# Fitting a minibinder to a GNAT family acetyltransferase

The target was a GNAT family N-acetyltransferase from Oxalobacteraceae, possibly one domain of a longer protein.

Target sequence: MLTEIRQATQSDHDAICLLAEEINLQHHAHSPHVFSAPPGIERDADFWRAAIDDGDGILLLATREQRVVGLLRARMMLPAETPFLRSRSVCHIGTVVVTVSMQGQGIGKLLLDESERWARSNAAEEIRLEVFDANGAAIGFYDAVGFGMQSHIMTKALLPL

Starting minibinder, 84 residues: MSIKEILESKGFKFNEKNGRILASKNFFGRLLEVVLRKLDDGKTVRLYVQLSFDAYVEEVSIDKLNEALDRIIRILYDKYSHLV

Structure prediction before any mutation:
């Protein structure tokens, strides 16, 4: 089965919204203490319309037999407003999802490889993403393809007295 | 203030295409994104704000947009600023 990587068009909007909602539902199911139940595809519909049209970003789709089975959205970041952080040209990956039935078949790597090519063509010095600590499979995947940890957000629950 | 003046005053880079404004800025090393769509009444906007794993969606009148953005940005500032 051949996997093709291409840029999204507005005709893909419905498929994109459904696939993005799949990851929202997985986050809630896995970590209900962190992620609220998603309210449905309409919440993010305007975001995905804008992302498809985004001239400073890219929205990549993975297709098999013309069915969308994965997506990656990336965008070049502006320099920081604060002077405390060293300024770098950063490509931010905001979303990576592969439909559950197609996971473990290298589709995520194909999407990342193409996003890296795009980032380099835009003079990015690094690619950056966020992943929840509980998602050990994703962390392992990103580590294997060359990502390293930059920072941590630490939490401590305070119970009512 | 106009929608674009509000976005400029808060340091966003933005563009408008197909009836939507996509705005972004670097927010403590993260990509803060705002999508705005003016509704058919010409007076209300659908406001989408995303940072990391947080998303906010509101319909607000244009004359209340500045205050709505400040409120959401303050919530995000409290959550994401100065965490080391």
């Amino acid at each position: 089965m051949l996997t093709e990587i291409r840029q999204a068009t507005q005709s893909d909007h419905d498929a994109i919204c459904l696939l993005a909602e799949e990851i929202n539902l997985q986050h809630h199911a896995h970590s209900p203490h962190v992620f609220s139940a998603p309210p449905g595809i309409e919440r993010d519909a305007d975001f995905w319309r804008a992302a498809i049209d985004d001239g400073d970003g890219i929205l990549l789709l993975a297709t098999r037999e013309q069915r969308v089975v994965g997506l990656l959205r990336a965008r070049m970041m502006l320099p920081a407003e604060t002077p405390f952080l060293r300024s770098r040209s950063v490509c931010h990956i905001g979303t990576v999802v592969v439909t559950v039935s197609m996971q473990g078949q290298g589709i995520g790597k194909l999407l990342l490889d193409e996003s890296e090519r795009w980032a380099r063509s835009n003079a990015a010095e690094e690619i950056r993403l966020e992943v929840f600590d509980a998602n050990g499979a994703a962390i392992g995947f990103y580590d294997a393809v060359g990502f390293g940890m930059q920072s941590h957000i630490m939490t401590k629950a305070l119970l009512p007295l | 203030m106009s929608i674009k003046e509000i976005l400029e005053s808060k340091g966003f880079k933005f563009n408008e295409k197909n009836g939507r404004i996509l705005a972004s800025k670097n927010f403590f090393g993260r990509l803060l994104e705002v999508v705005l769509r003016k509704l058919d009444d010409g007076k209300t906007v659908r406001l989408y704000v995303q940072l990391s794993f947080d998303a906010y969606v509101e319909e607000v009148s244009i004359d209340k947009l500045n205050e709505a953005l400040d409120r959401i940005i303050r919530i995000l500032y409290d959550k994401y600023s100065h965490l080391v």

The site on the target combined a largely charged helical stretch from Glu42 to Asp53, strands bearing Arg73, Arg75, His92 and Arg128, and loops containing Phe35, Met77 to Glu81, and Glu130 to Phe132. The binder faced it mainly with a beta sheet and its connecting loops.

All structures and effects on binding described here came from a predictive model, and none from a laboratory experiment. Each candidate was made from the best design so far, called the baseline, and compared with it. Edits were carried forward only when a candidate became the new baseline.

## The sheet face and its loops

With K10A+A55L, the binder was predicted to bind the target about as tightly as the starting design, which remained the baseline. In the binder's fifth strand, Leu55 packed against target Arg43, which alanine had only grazed, while position 10 in the first helix gave up a marginal contact with target Glu81. Binder Arg46 lost its hydrogen bond to the target's Glu42 backbone, and binder Gln50 left target Phe47. These losses may have offset the new packing.

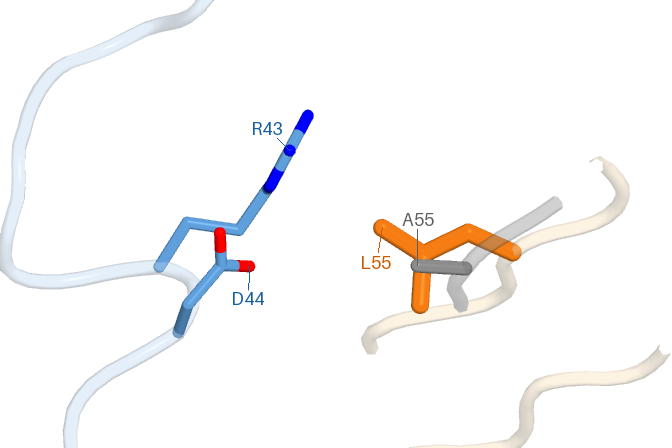
The A55L edit beside target Arg43 and Asp44, with the old side chain in gray, the new one in orange and target residues in blue. Only one of the repeated predictions is pictured each time, with dashes for its possible hydrogen bonds; a bond that most other predictions lack is treated as absent in the text.

For R20I+A55V, the computed outcome was positive for binding, and this candidate became the baseline. Arg20, in the binder's second strand, had formed a salt bridge with target Asp46 but also lay close to the like charge of target Arg49. Isoleucine gave up the bridge, removed the repulsion and still packed on Arg49. Binder Val55 added packing on target Arg43. Both branched side chains suit a strand and can rest against the hydrocarbon part of an arginine, so either could have helped.

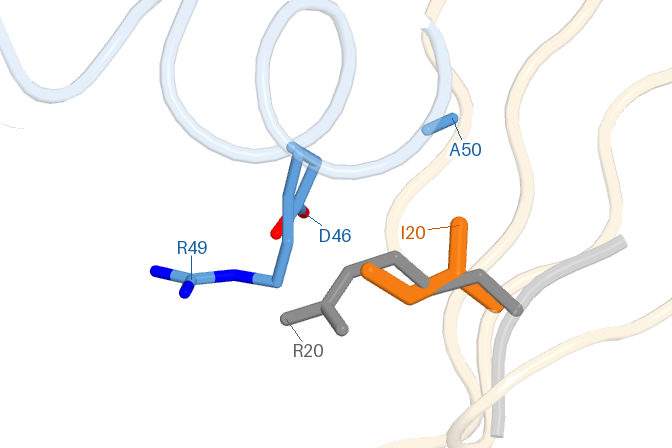
The R20I edit with target Asp46, Arg49 and Ala50.

By the model's reckoning, G29N+Y77H was a stronger binder than the baseline, and replaced it. In a binder loop, Gly29 had hydrogen-bonded to target Arg128 through its backbone. Asparagine kept that bond and added one from its side chain, although neighboring Arg30 stopped packing on target Glu130. Binder position 77, in the second helix, had no steady target contact before or after. The added bond was the likelier cause, but the edits were not tested apart.

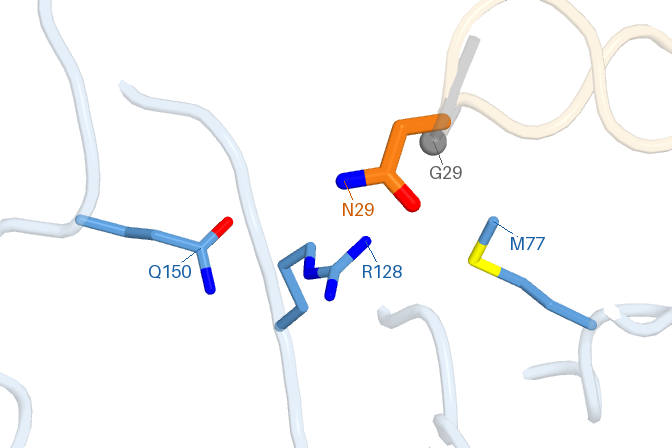
The G29N edit with target Met77, Arg128 and Gln150.

From what the model said, F53L+Y80W likely diminished binding sharply. The binder's loop residue Phe53 had packed against target His27, Phe35, Glu130, Val131 and Phe132, whereas leucine reached only the phenylalanines. Binder Trp80, in the second helix, packed on target Ile153 more fully than tyrosine had. Any benefit there was apparently outweighed, plausibly because leucine could not fill a pocket suited to a broad, flat ring.

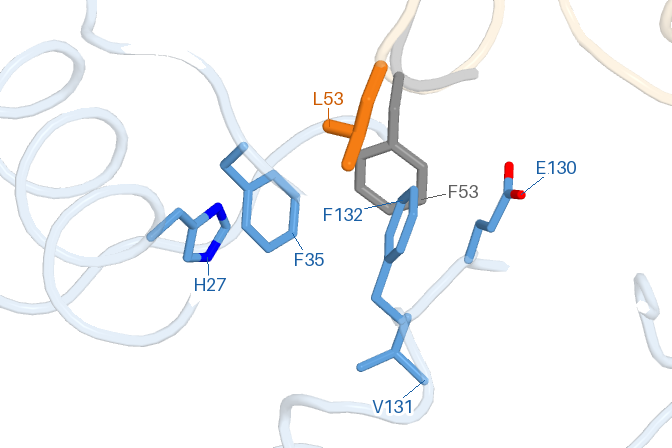
The F53L edit among target His27, Phe35, Glu130, Val131 and Phe132.

The N29T+L31G candidate was predicted to leave the binder far less able to bind the target. Binder Thr29 retained only the backbone bond to target Arg128. In the third strand, Leu31 had packed on target Arg75 and His92, but glycine merely brushed target Met77. Binder Phe53 also lost target His27, and new packing by binder Ile20 and Arg30 did not compensate. Glycine probably left a gap and may have loosened the strand.

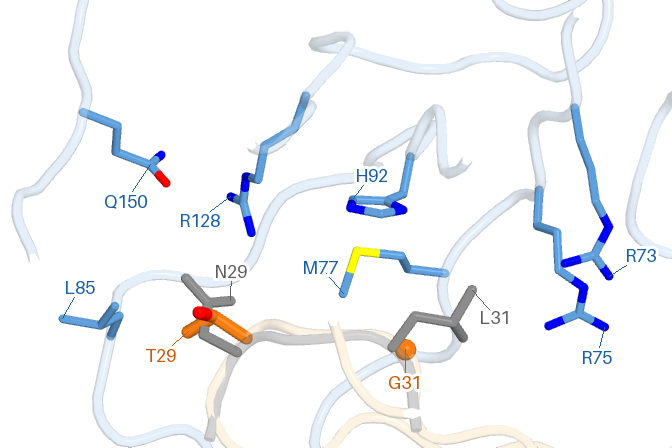
The N29T and L31G edits near target Arg75, Met77, His92 and Arg128.

## Polar contacts across the sheet

Here N26D+N29G lowered predicted binding. Asn26, in the binder's second strand, had hydrogen-bonded to the backbone of target Leu78 and packed on Pro79 and Ala80. Aspartate packed on Met77 and Ala80 but lost the bond, perhaps because it lacks asparagine's donor group. Restoring binder Gly29 removed the side-chain bond to target Arg128. Binder Ser24 gained packing on target Arg75, while binder Glu33 lost its salt bridge to that residue.

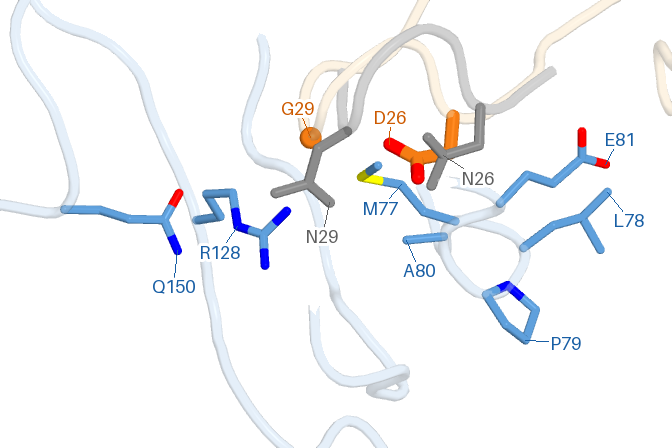
The N26D and N29G edits with target Met77 to Glu81 and Arg128.

With R46D+S61P, the binder appeared in the model to bind much less tightly. Arg46, in its fourth strand, had hydrogen-bonded to the backbone of target Glu42 and Arg43 and formed a salt bridge with target Asp46. The edit replaced all of this with one negative charge facing another, a likely penalty. Binder position 61 had no steady target contact, though proline could have distorted the fifth strand. Binder Phe53 again lost target His27.

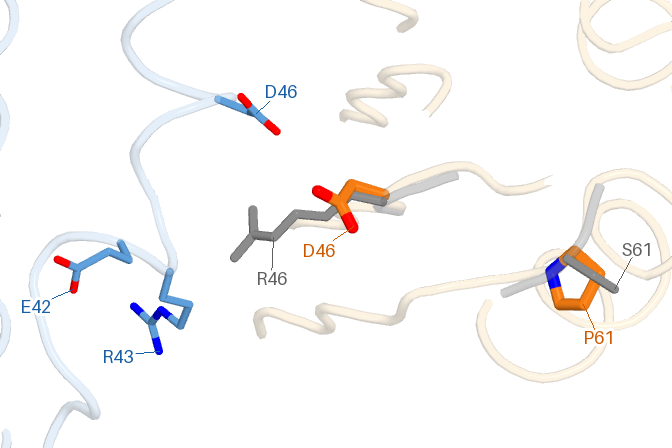
The R46D and S61P edits, shown with target Glu42, Arg43 and Asp46.

The computed outcome of K17N+N26Y was negative for binding. In the binder's first strand, Asn17 kept lysine's packing on target Asp53 and added a hydrogen bond to its backbone. Binder Tyr26 lay along target Met77 to Ala80 but made no bond to the Leu78 backbone, and binder Tyr48 lost its hydrogen bond to target Asp44. Broader packing at position 26 seemed a poor substitute for a well-placed polar group.

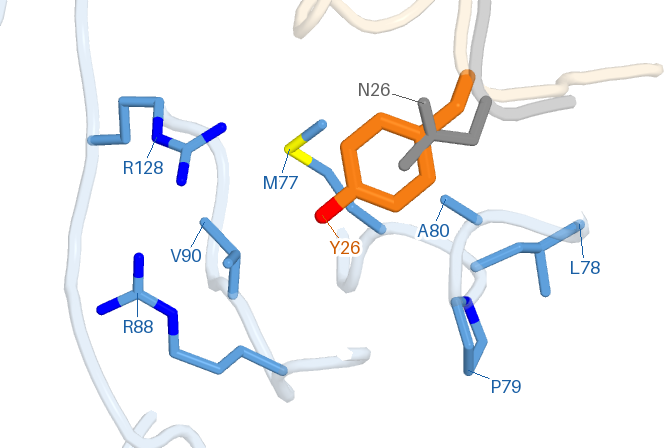
The N26Y edit against target Met77, Leu78, Pro79 and Ala80.

As the model reckoned it, E33D+R46G was a far weaker binder than the baseline. Glu33, in the binder's third strand, had formed salt bridges with target Arg73 and Arg75. The shorter aspartate kept Arg73 and packed on target Phe47, but no longer reached Arg75. Binder Gly46 made no steady contact, suggesting that losing the arginine could be costly even without charge repulsion. Binder Tyr48 also lost its bond to target Asp44, and a new salt bridge from binder Lys17 to target Asp53 did not make up the difference.

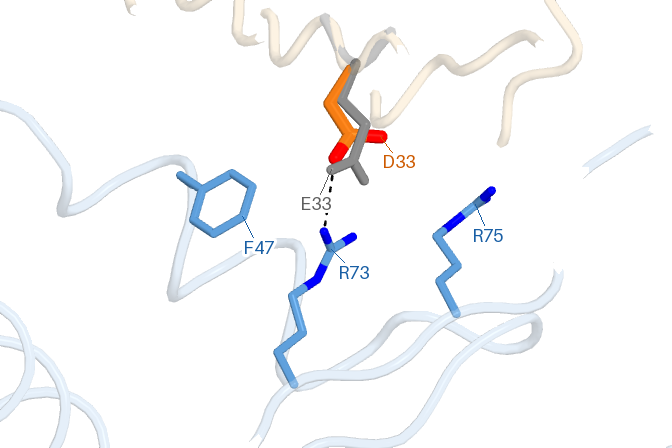
The E33D edit with target Phe47, Arg73 and Arg75.

According to the model, N26L+V35K likely weakened binding greatly. The binder could not be placed reliably on the target, so the new contacts were unknown. Leucine could not have supplied the side-chain bond from binder Asn26 to target Leu78. Val35, in the binder's third strand, had sat against target Asp46, Phe47 and Ala50, where a long, charged lysine may have fitted poorly.

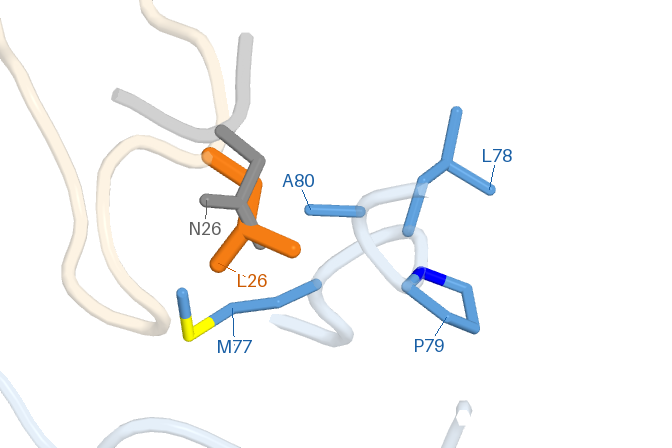
The N26L edit near target Met77, Leu78, Pro79 and Ala80.

## The second helix and the central strands

The R74K+I75K candidate was predicted to be better able to bind the target, and it became the baseline. Both positions lay in the binder's second helix and made no steady target contact before or after. Binder Arg30 regained its packing on target Glu130, but that had also happened in poorer candidates. The contacts did not explain this gain.

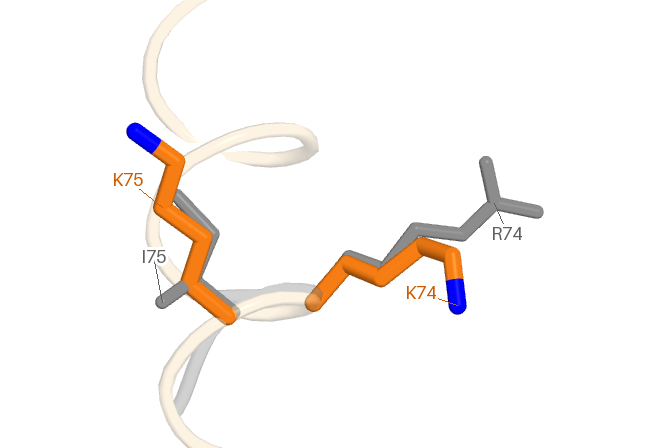
The R74K and I75K edits, with no target residue near enough to be drawn.

Here L22P+R46E cut predicted binding severely. Leu22, in the binder's second strand, had packed on target Ala50, Asp54 and Arg75. Proline kept only Ala50 and, lacking a backbone NH, may have disturbed the sheet. Binder Glu46 hardly met target Asp46 and made none of the arginine's bonds. Binder Leu31 also left target Met77, and binder Glu33 traded its salt bridge with target Arg75 for packing on Phe47. Either edit could have done much of the damage.

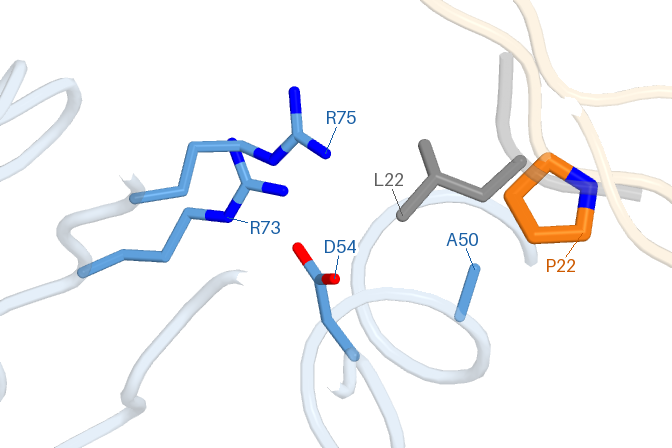
The L22P edit with target Ala50, Asp54, Arg73 and Arg75.

## The pocket and the rim of the site

With R37K+F53H, the binder was expected to hold the target less tightly. In its third strand, Lys37 preserved arginine's salt bridge with target Asp46 but lost the accompanying packing. Binder His53, like the earlier leucine, reached only target Phe35 and Phe132, and binder Asn29 lost its side-chain bond to target Arg128. A smaller, more polar ring apparently did not fill the pocket as phenylalanine had.

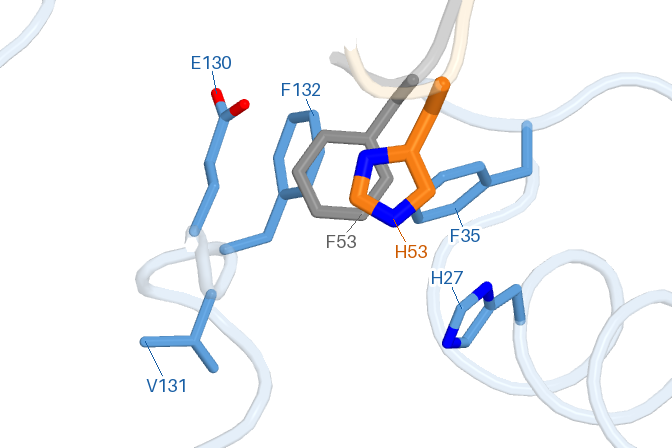
The F53H edit among target His27, Phe35, Glu130, Val131 and Phe132.

For N26F+L83G, the computed effect on binding was negative. Binder Phe26 packed only on target Met77, giving up the bond to Leu78 and the contacts with Pro79 and Ala80. As with the tyrosine candidate, binder Tyr48 lost its bond to target Asp44. Position 83, near the binder's C terminus, had no steady contact in either form, making position 26 the likelier cause.

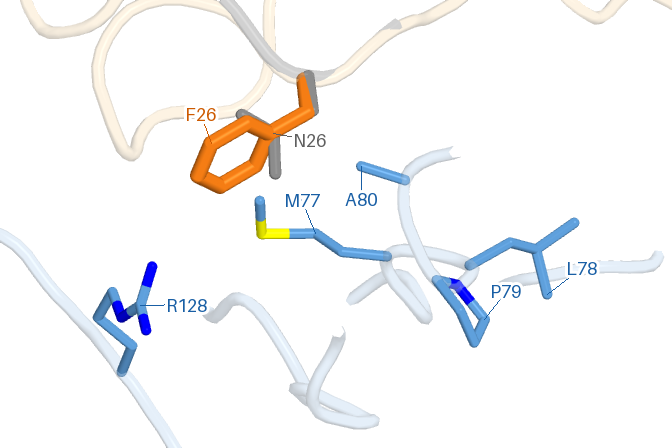
The N26F edit beside target Met77 to Ala80 and Arg128.

In the model's estimation, N29Y+Y48D was a much weaker binder than the baseline. Binder Tyr29 kept the backbone bond to target Arg128 and reached Leu85, but lost the side-chain bond. Tyr48, in the binder's fourth strand, had hydrogen-bonded to target Asp44 and packed on it and Phe47. Aspartate instead set a like charge beside Asp44, which was probably unfavorable. Among other shifts, binder Asn26 slipped off target Pro79 and Ala80.

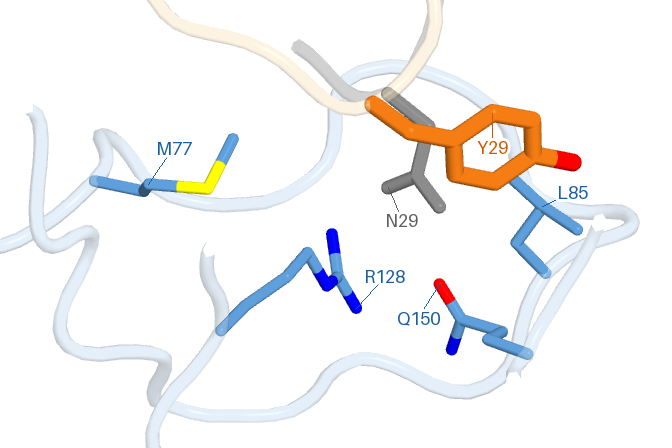
The N29Y edit with target Met77, Leu85, Arg128 and Gln150.

The model indicated that K4L+N26D likely diminished binding. Position 4, in the binder's first helix, made no steady contact as lysine or leucine. Binder Asp26 again packed on target Met77 and Ala80 without bonding to Leu78. Binder Asn29 lost its side-chain bond to target Arg128, and binder Glu33 its salt bridge with target Arg75. The repeated pattern strengthened the case against aspartate at position 26.

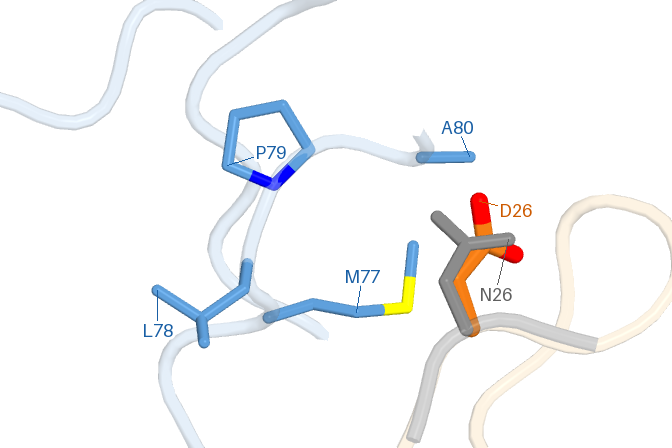
The N26D edit with target Met77, Leu78, Pro79 and Ala80.

The K17R+N18K candidate was predicted to be about as able to bind the target as the baseline, and was not kept. Binder Arg17 retained the packing on target Asp53 and added a hydrogen bond to its backbone. In the adjoining binder loop, Lys18 replaced asparagine's hydrogen bond to Asp53 with a salt bridge. Such pairings at the edge of an interface compete with water, which may explain the lack of gain.

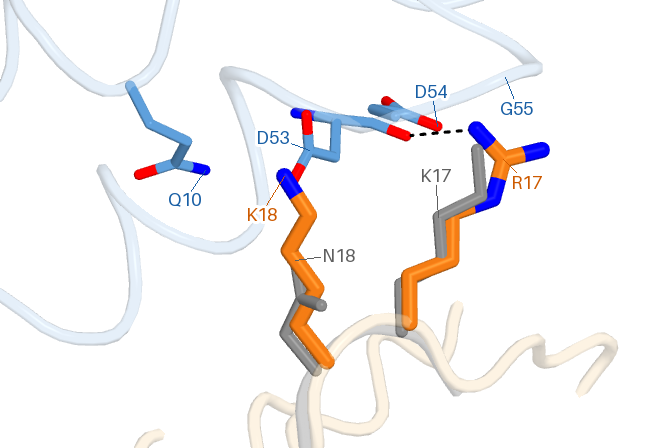
The K17R and N18K edits near target Asp53, Asp54 and Gly55.

## What the target wanted from a binder

The best design carried R20I+A55V, G29N+Y77H and R74K+I75K. Its predicted binding was far better than that of the starting design, and its interface was modelled with confidence.

Final sequence: MSIKEILESKGFKFNEKNGIILASKNFFNRLLEVVLRKLDDGKTVRLYVQLSFDVYVEEVSIDKLNEALDRIIKKLHDKYSHLV

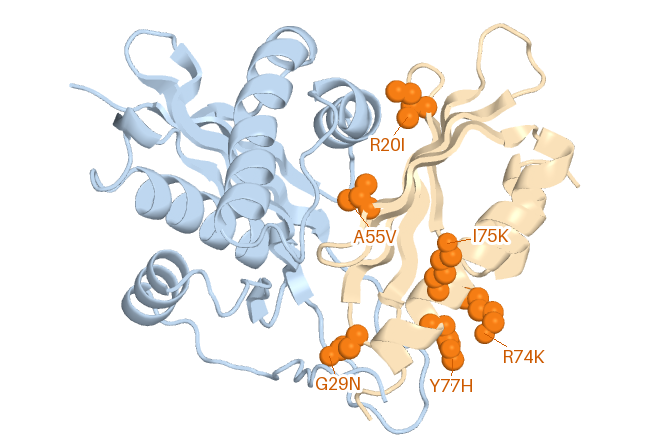
The whole final complex, with the target in pale blue, the binder in pale orange and side chains that differ from the start as orange spheres.

Because edits came in pairs, the preference at each position was an inference. The predictions favored a large nonpolar ring, Phe53, in the target pocket around Phe35 and Phe132. Facing the target's acidic helical stretch, they favored binder Arg46 and Arg37 at Asp46, and binder Tyr48 at Asp44 and Phe47. The target's Arg73 and Arg75 called for the opposite charge, with the reach of binder Glu33.

Small amides were favored at the target's loop and strand edge, with binder Asn26 bonding to the Leu78 backbone and binder Asn29 to Arg128. Between these polar contacts, the predictions favored aliphatic packing from binder Leu22, Leu31 and Val35, with Ile20 against target Arg49 and Val55 against target Arg43.

The predictions disfavored acids at binder positions 46 and 48, smaller side chains at 53, every replacement tried for Asn26, and glycine or proline in the contacting strands. Extra positive charge beside target Asp53 brought no predicted benefit.